Interviewer: What surface of the target does the binder cover?

Designer: A mostly helical patch on SdhE, an FAD assembly factor from Stappiaceae. It is largely hydrophobic, with some acidic side chains. The binder is a nanobody, and we number each chain sequentially. Every structure and binding outcome here is computed, not measured.

Interviewer: The target sequence is: MHMPFPFDRNAYHHEHERPRNERLVFLRSEAERLQLVDMWEMILTADYQVSDIEKLDYERREEFLDVIELLVKAFDA

The starting binder is: QVQLVESGGGLVQPRGSLRLSCAASGFTIGKAYVSWYRQAPGKEREMVSTILVVIDTTNYSDSVKGRFTISRDNAKNTVYLHMNSLKPEDTAVYYCNAFFNNRRPWGQGTQVTVSS

The two are predicted to dock like this:
């Protein structure tokens, strides 16, 4: 079975414009699925002292996401 | 019933040490996010230290880094705050809080007084 329809040039442009925060989107979705959103927000505000992950620079954001990833794996077991 | 009980507070001289305990009952701390907060008279409550028990990740406020250490003993279902090099500015009621299973219990607090 093959894909049922081709893309036009506009669809091609969307395929080349990947979201820059694919990791963030995925881990947020996993946190939501595992009912960890309140814990996400508490870690962010207490440990990282921001109310919005977008206020973290790249290095601090990746550290936070590393913590979240470990947490997700521990709760998903 | 879910409960946290703080203990270990008291009167201590400057540069002294204390160990606070936060004993949990009605749940296990193994997957909890446990925090110590403190509140001095006339001031807002502030975060002191946190531990994400399941992955053993700890954090500290700038005011206590290098002087305080958070730890846990899962067998005793207890989190500790080891306080060293105490200063009069550390005088406060210390509260522990845990988040687990969409519950966020608080203890009633333990007084720490560092004499001047």
């Amino acid at each position: 079975m093959h894909m049922p329809f081709p893309f036009d040039r506009n669809a091609y442009h969307h395929e080349h414009e990947r979201p820059r925060n694919e990791r963030l989107v995925f881990l947020r979705s996993e946190a939501e699925r595992l009912q960890l959103v309140d814990m996400w927000e508490m870690i962010l505000t207490a440990d990282y002292q921001v109310s919005d992950i977008e206020k973290l620079d790249y290095e601090r954001r990746e550290e936070f996401l590393d913590v979240i990833e470990l947490l997700v794996k521990a709760f998903d077991a | 019933q879910v409960q946290l009980v703080e203990s270990g507070g008291g009167l201590v001289q400057p540069r002294g040490s204390l160990r606070l305990s936060c004993a949990a009952s009605g749940f296990t701390i193994g997957k909890a996010y446990v925090s110590w907060y403190r509140q001095a008279p006339g001031k807002e409550r502030e975060m002191v230290s946190t531990i994400l028990v399941v992955i053993d990740t700890t954090n500290y406020s700038d005011s206590v880094k290098g002087r305080f250490t958070i730890s846990r003993d899962n067998a005793k279902n207890t989190v500790y705050l080891h306080m060293n090099s105490l200063k009069p500015e550390d005088t406060a009621v210390y509260y522990c809080n845990a988040f687990f299973n969409n519950r966020r219990p608080w203890g009633q607090g333990t007084q720490v007084t560092v004499s001047s």

What happens to binding with R to L at position 104?

Designer: It probably stays level. The binder's R104, in CDR3, rests against the target's M42, while leucine makes no steady contact. That contact seems dispensable, and the starting design remains the running best.

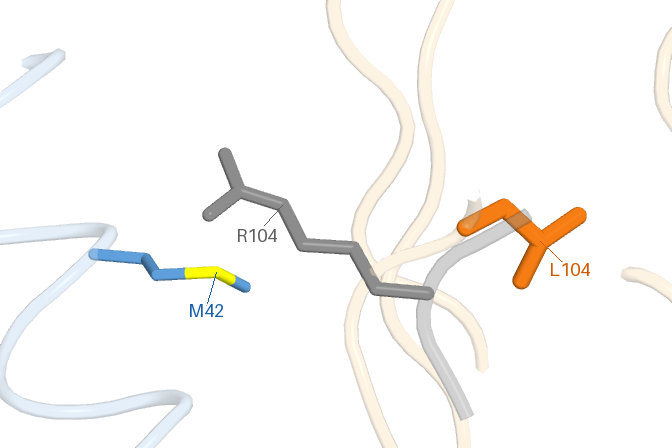
R to L at binder position 104 beside M42, with the old side chain gray, the new one orange and target residues blue. Dashes in these pictures mark polar contacts in a single prediction; the text follows the consensus of the predictions, so the two can differ.

Interviewer: What's the verdict on I to L at position 55?

Designer: Unfavorable: much weaker predicted binding. In CDR2, isoleucine lies against the target's L70, and leucine reaches V67 and L71 as well. The extra contacts don't explain the loss, though the different branching may suit the loop poorly.

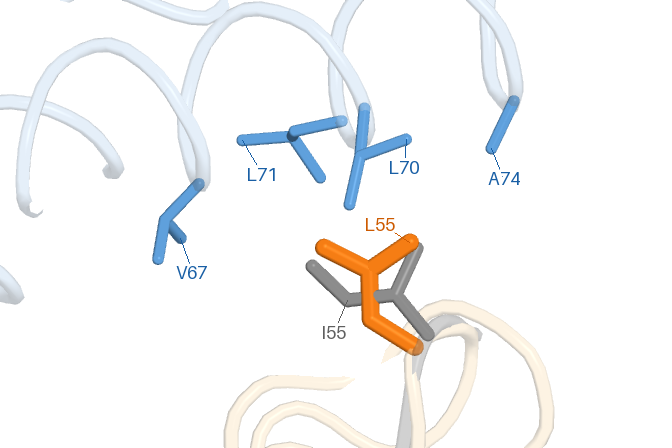
I to L at binder position 55, with target V67, L70, L71 and A74.

Interviewer: How does N to G at position 59 change affinity?

Designer: It probably lowers it sharply. This CDR2 asparagine sits against the target's D47, and with glycine there is no reliable bound arrangement. Removing the side chain may cost both that contact and some backbone rigidity.

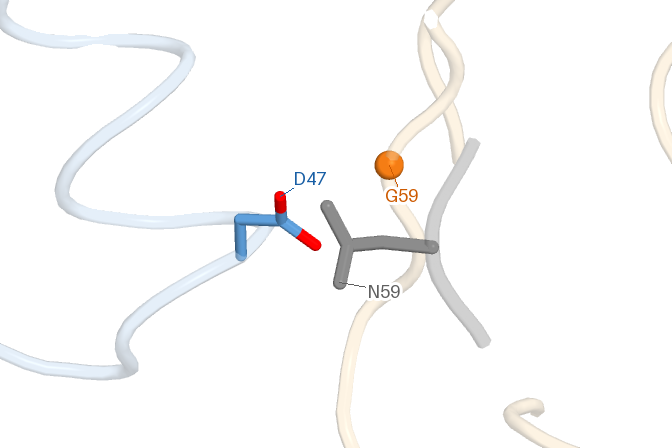
N to G at binder position 59, with target D47.

Interviewer: Is the binder worse than the running best after Y to T at position 33?

Designer: Yes, it is predicted to bind far worse. Y33, in CDR1, covers the target's M39, M42 and I43 and hydrogen bonds to D47. The threonine variant can't be placed with confidence. Presumably threonine is too short to do either job.

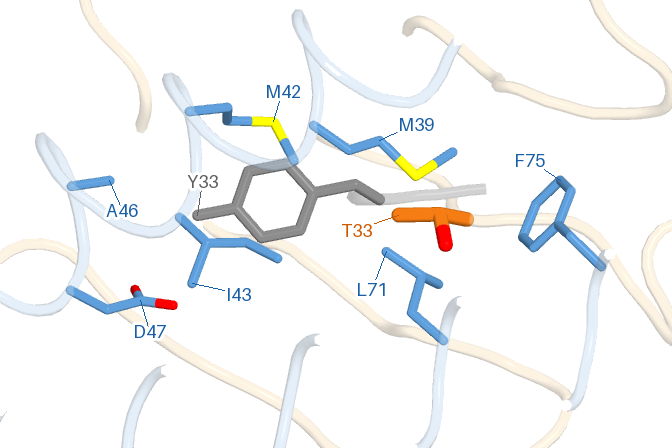
Y to T at binder position 33, with target residues including M39, M42, I43 and D47.

Interviewer: What happens with L to V at position 52?

Designer: Binding probably holds steady. In CDR2, leucine touches the target's M39 and I43. The shorter valine keeps only I43, while the binder's I55 picks up L71, which may compensate. Leucine stays.

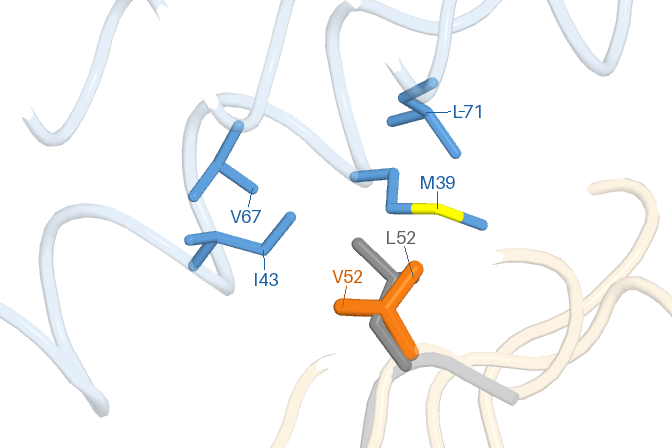
L to V at binder position 52, with target M39, I43, V67 and L71.

Interviewer: And the verdict on I to W at position 55?

Designer: Unfavorable, with a large predicted loss. Where isoleucine meets the target's L70, tryptophan leaves the binder without a convincing placement. Bulk could be a problem, but leucine also fares badly, so I infer that isoleucine's particular shape matters.

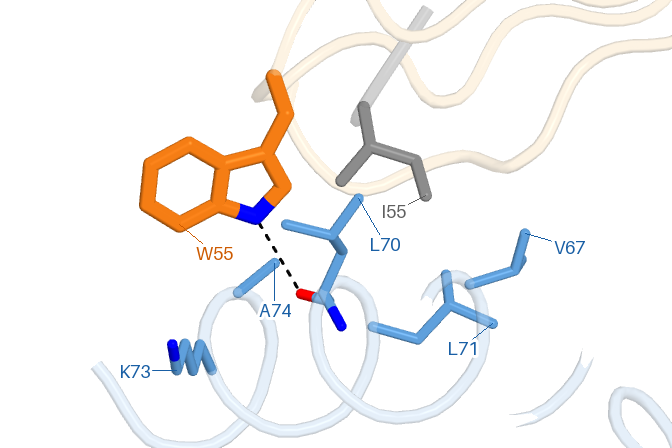
I to W at binder position 55, with target V67, L70, L71, K73 and A74.

Interviewer: How does affinity change with V to I at position 54 plus T to R at position 57?

Designer: It probably rises. Both are in CDR2. Valine touches the target's A74, and the larger isoleucine adds F75. Threonine only grazes V67, whereas arginine lies against it and forms a salt bridge with E63. Both changes suit their surroundings, but I can't divide the credit. This variant becomes the running best.

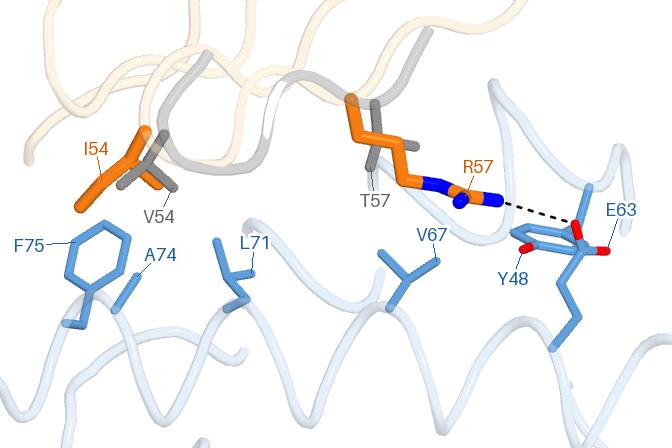
V to I at binder position 54 and T to R at position 57, with target residues including E63, V67, A74 and F75.

Interviewer: Is it a worse binder after R to N at position 104?

Designer: No, it is predicted to bind better, and the mutation is carried forward. Asparagine only brushes the target's M42, which arginine leans on. The contacts don't explain the gain, and simply removing arginine made no difference in the leucine variant.

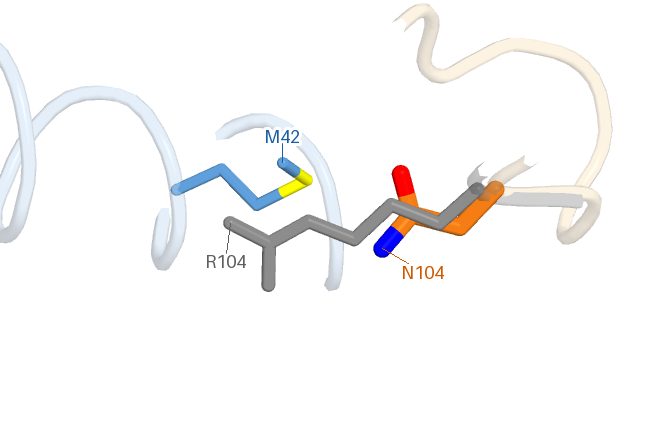
R to N at binder position 104, with target M42.

Interviewer: What happens with K to I at position 31 together with R to T at position 57?

Designer: Binding probably deteriorates a great deal. In CDR1, lysine rests on the target's F75, while isoleucine just skims F75 and M39. Threonine gives up the E63 salt bridge and most of the V67 contact. The binder's Y33 also trades packing on M39 for D47, and its N59 loses a hydrogen bond to the D47 backbone. Either mutation, or both, could be responsible.

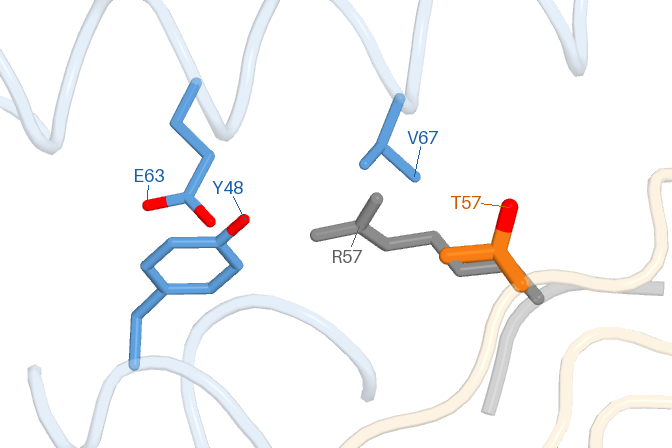
R to T at binder position 57, with target Y48, E63 and V67.

Interviewer: What's the verdict on N to G at position 101?

Designer: Favorable: stronger predicted binding, and a new running best. This CDR3 asparagine has no stable contact, while glycine lightly touches the target's Q35, L36, D38, M39 and F75. Dropping the side chain may let the loop settle closer.

Elsewhere, the binder's K31 gains contact with A74 and a hydrogen bond to its backbone, and Y33 trades M39 for packing on D47. The binder's framework M47 leaves A46, and its T50 loses a hydrogen bond to D47.

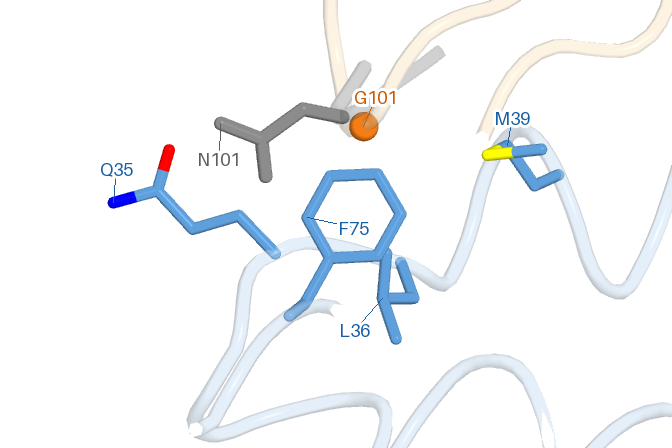
N to G at binder position 101, with the old binder laid onto the new pose and target Q35, L36, M39 and F75.

Interviewer: How does affinity respond to I to F at position 54 with N to Y at position 102?

Designer: It probably falls. I54 now sits on the target's L70 and L71, as does phenylalanine. In CDR3, tyrosine keeps asparagine's contact and backbone hydrogen bond with Q35. The binder's I55 even gains V67, and its R57 a salt bridge with E63. These contacts don't account for the loss, and neither mutation can be singled out.

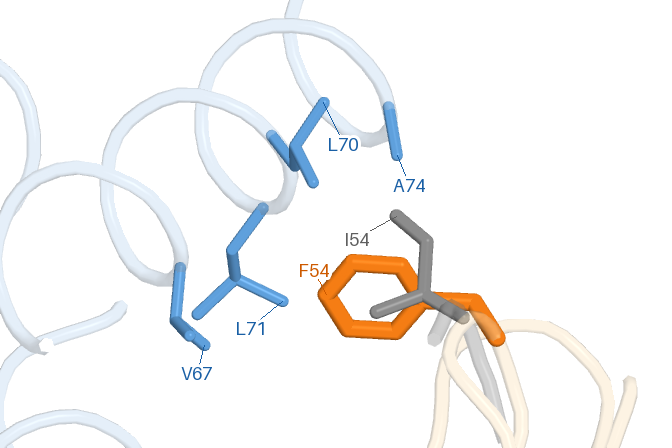
I to F at binder position 54, with target V67, L70, L71 and A74.

Interviewer: Is the binder worse after R to S at position 57?

Designer: No, it is expected to bind about the same. In the running best, arginine lies against the target's D47 and Y48, with a salt bridge to the first and a hydrogen bond to the second. Serine has no lasting contact. Those bonds apparently add little here, perhaps because water competes for the same groups. Arginine stays.

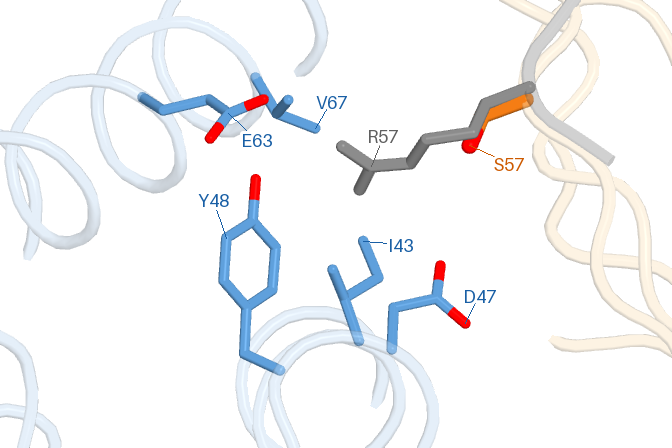
R to S at binder position 57, with target residues including D47, Y48 and E63.

Interviewer: What happens with F to K at position 99?

Designer: Binding probably stays level. This CDR3 phenylalanine touches the target's D38 and M42, and lysine's long chain reaches both. A ring seems unnecessary, but with no gain, phenylalanine remains.

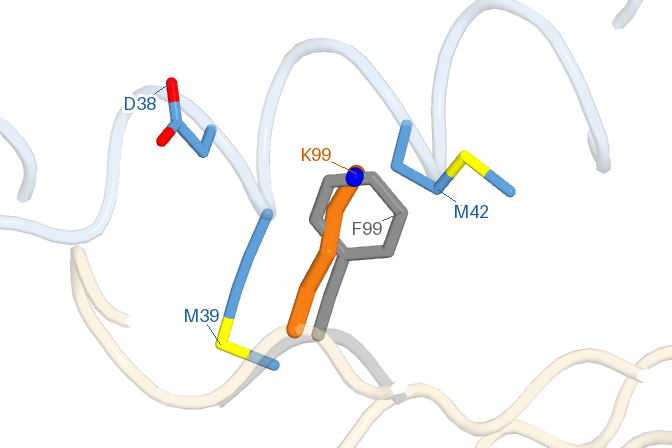
F to K at binder position 99, with target D38, M39 and M42.

Interviewer: What's the verdict on L to I at position 52?

Designer: Unfavorable: weaker predicted binding. Both side chains touch the target's I43, but the binder shifts. Its Y33 regains M39 and its T50 regains D47, while K31 loses its hold on A74 and I54 loses L70. The shift may be the cost. Valine, tolerated in an earlier background, also branches near the backbone, so branching alone isn't an explanation.

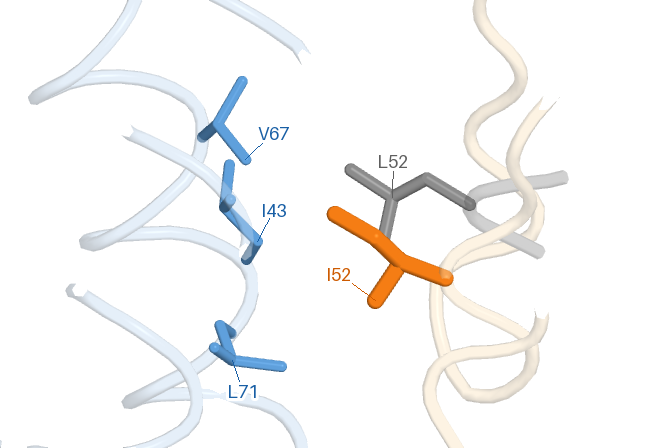
L to I at binder position 52, with target I43, V67 and L71.

Interviewer: How does F to R at position 99 change affinity?

Designer: It probably leaves it unchanged, so phenylalanine stays. Arginine keeps the target's M42 but loses D38. As with lysine, a positive charge near that aspartate brings no evident benefit.

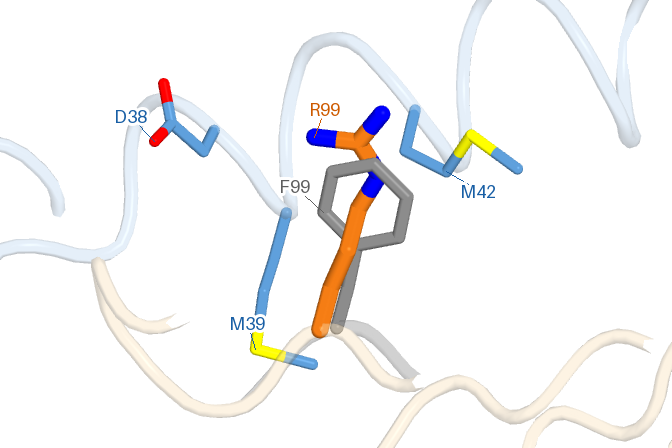
F to R at binder position 99, with target D38, M39 and M42.

Interviewer: Is it a worse binder after N to A at position 102?

Designer: No, predicted binding is similar. Alanine loses asparagine's packing on the target's Q35 but keeps the hydrogen bond between the backbones, which needs no particular side chain. The running best is unchanged.

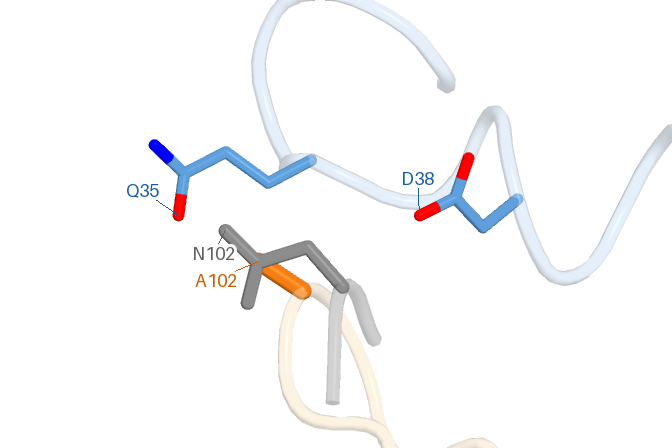
N to A at binder position 102, with target Q35 and D38.

Interviewer: What happens with K to S at position 31?

Designer: Binding probably stays level. Serine still touches the target's F75 but loses lysine's contact and hydrogen bond with A74. Those appear optional, though lysine is kept.

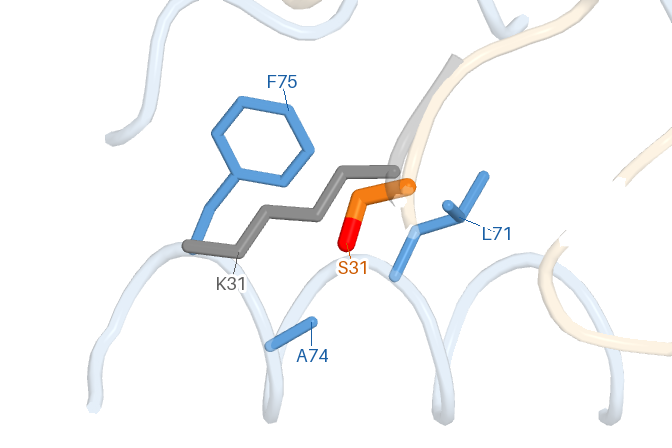
K to S at binder position 31, with target L71, A74 and F75.

Interviewer: Which design is best overall?

Designer: The one combining V to I at position 54, T to R at position 57, N to G at position 101 and R to N at position 104. It is predicted to bind far better than the start, with a confidently modelled interface.

Its sequence is: QVQLVESGGGLVQPRGSLRLSCAASGFTIGKAYVSWYRQAPGKEREMVSTILVIIDRTNYSDSVKGRFTISRDNAKNTVYLHMNSLKPEDTAVYYCNAFFGNRNPWGQGTQVTVSS

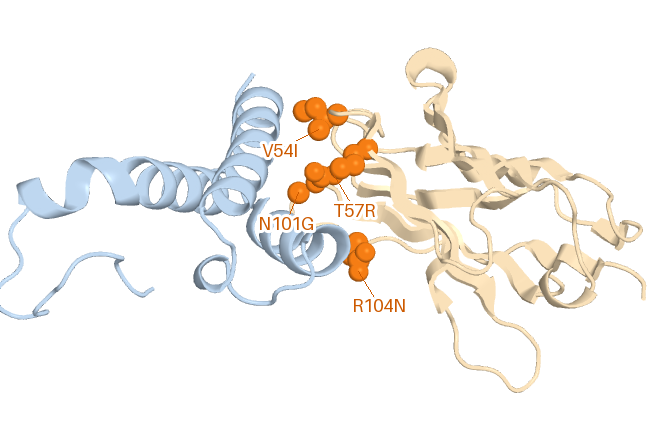
The whole final complex, with the target pale blue, the binder pale orange and side chains that differ from the start as orange spheres.

Interviewer: So what does this target want from a binder?

Designer: The predictions favor hydrophobic cover for its helices and polar partners for its D47. On the binder, Y33 supplies both, spanning M42 and I43 while bonding to D47, and N59 adds another hydrogen bond there. L52 covers I43, I54 covers L70 and L71, and F100 covers F75. They also favor isoleucine at 55, glycine at 101 and asparagine at 104.

Other binder positions look more forgiving, each judged singly: 31 accepts serine, 57 serine, 99 lysine or arginine, and 102 alanine. The predictions argue against threonine at 33, glycine at 59, leucine or tryptophan at 55 and isoleucine at 52. They also disfavor pairing I31 with T57, or F54 with Y102. On this surface, more contacts alone don't guarantee stronger predicted binding.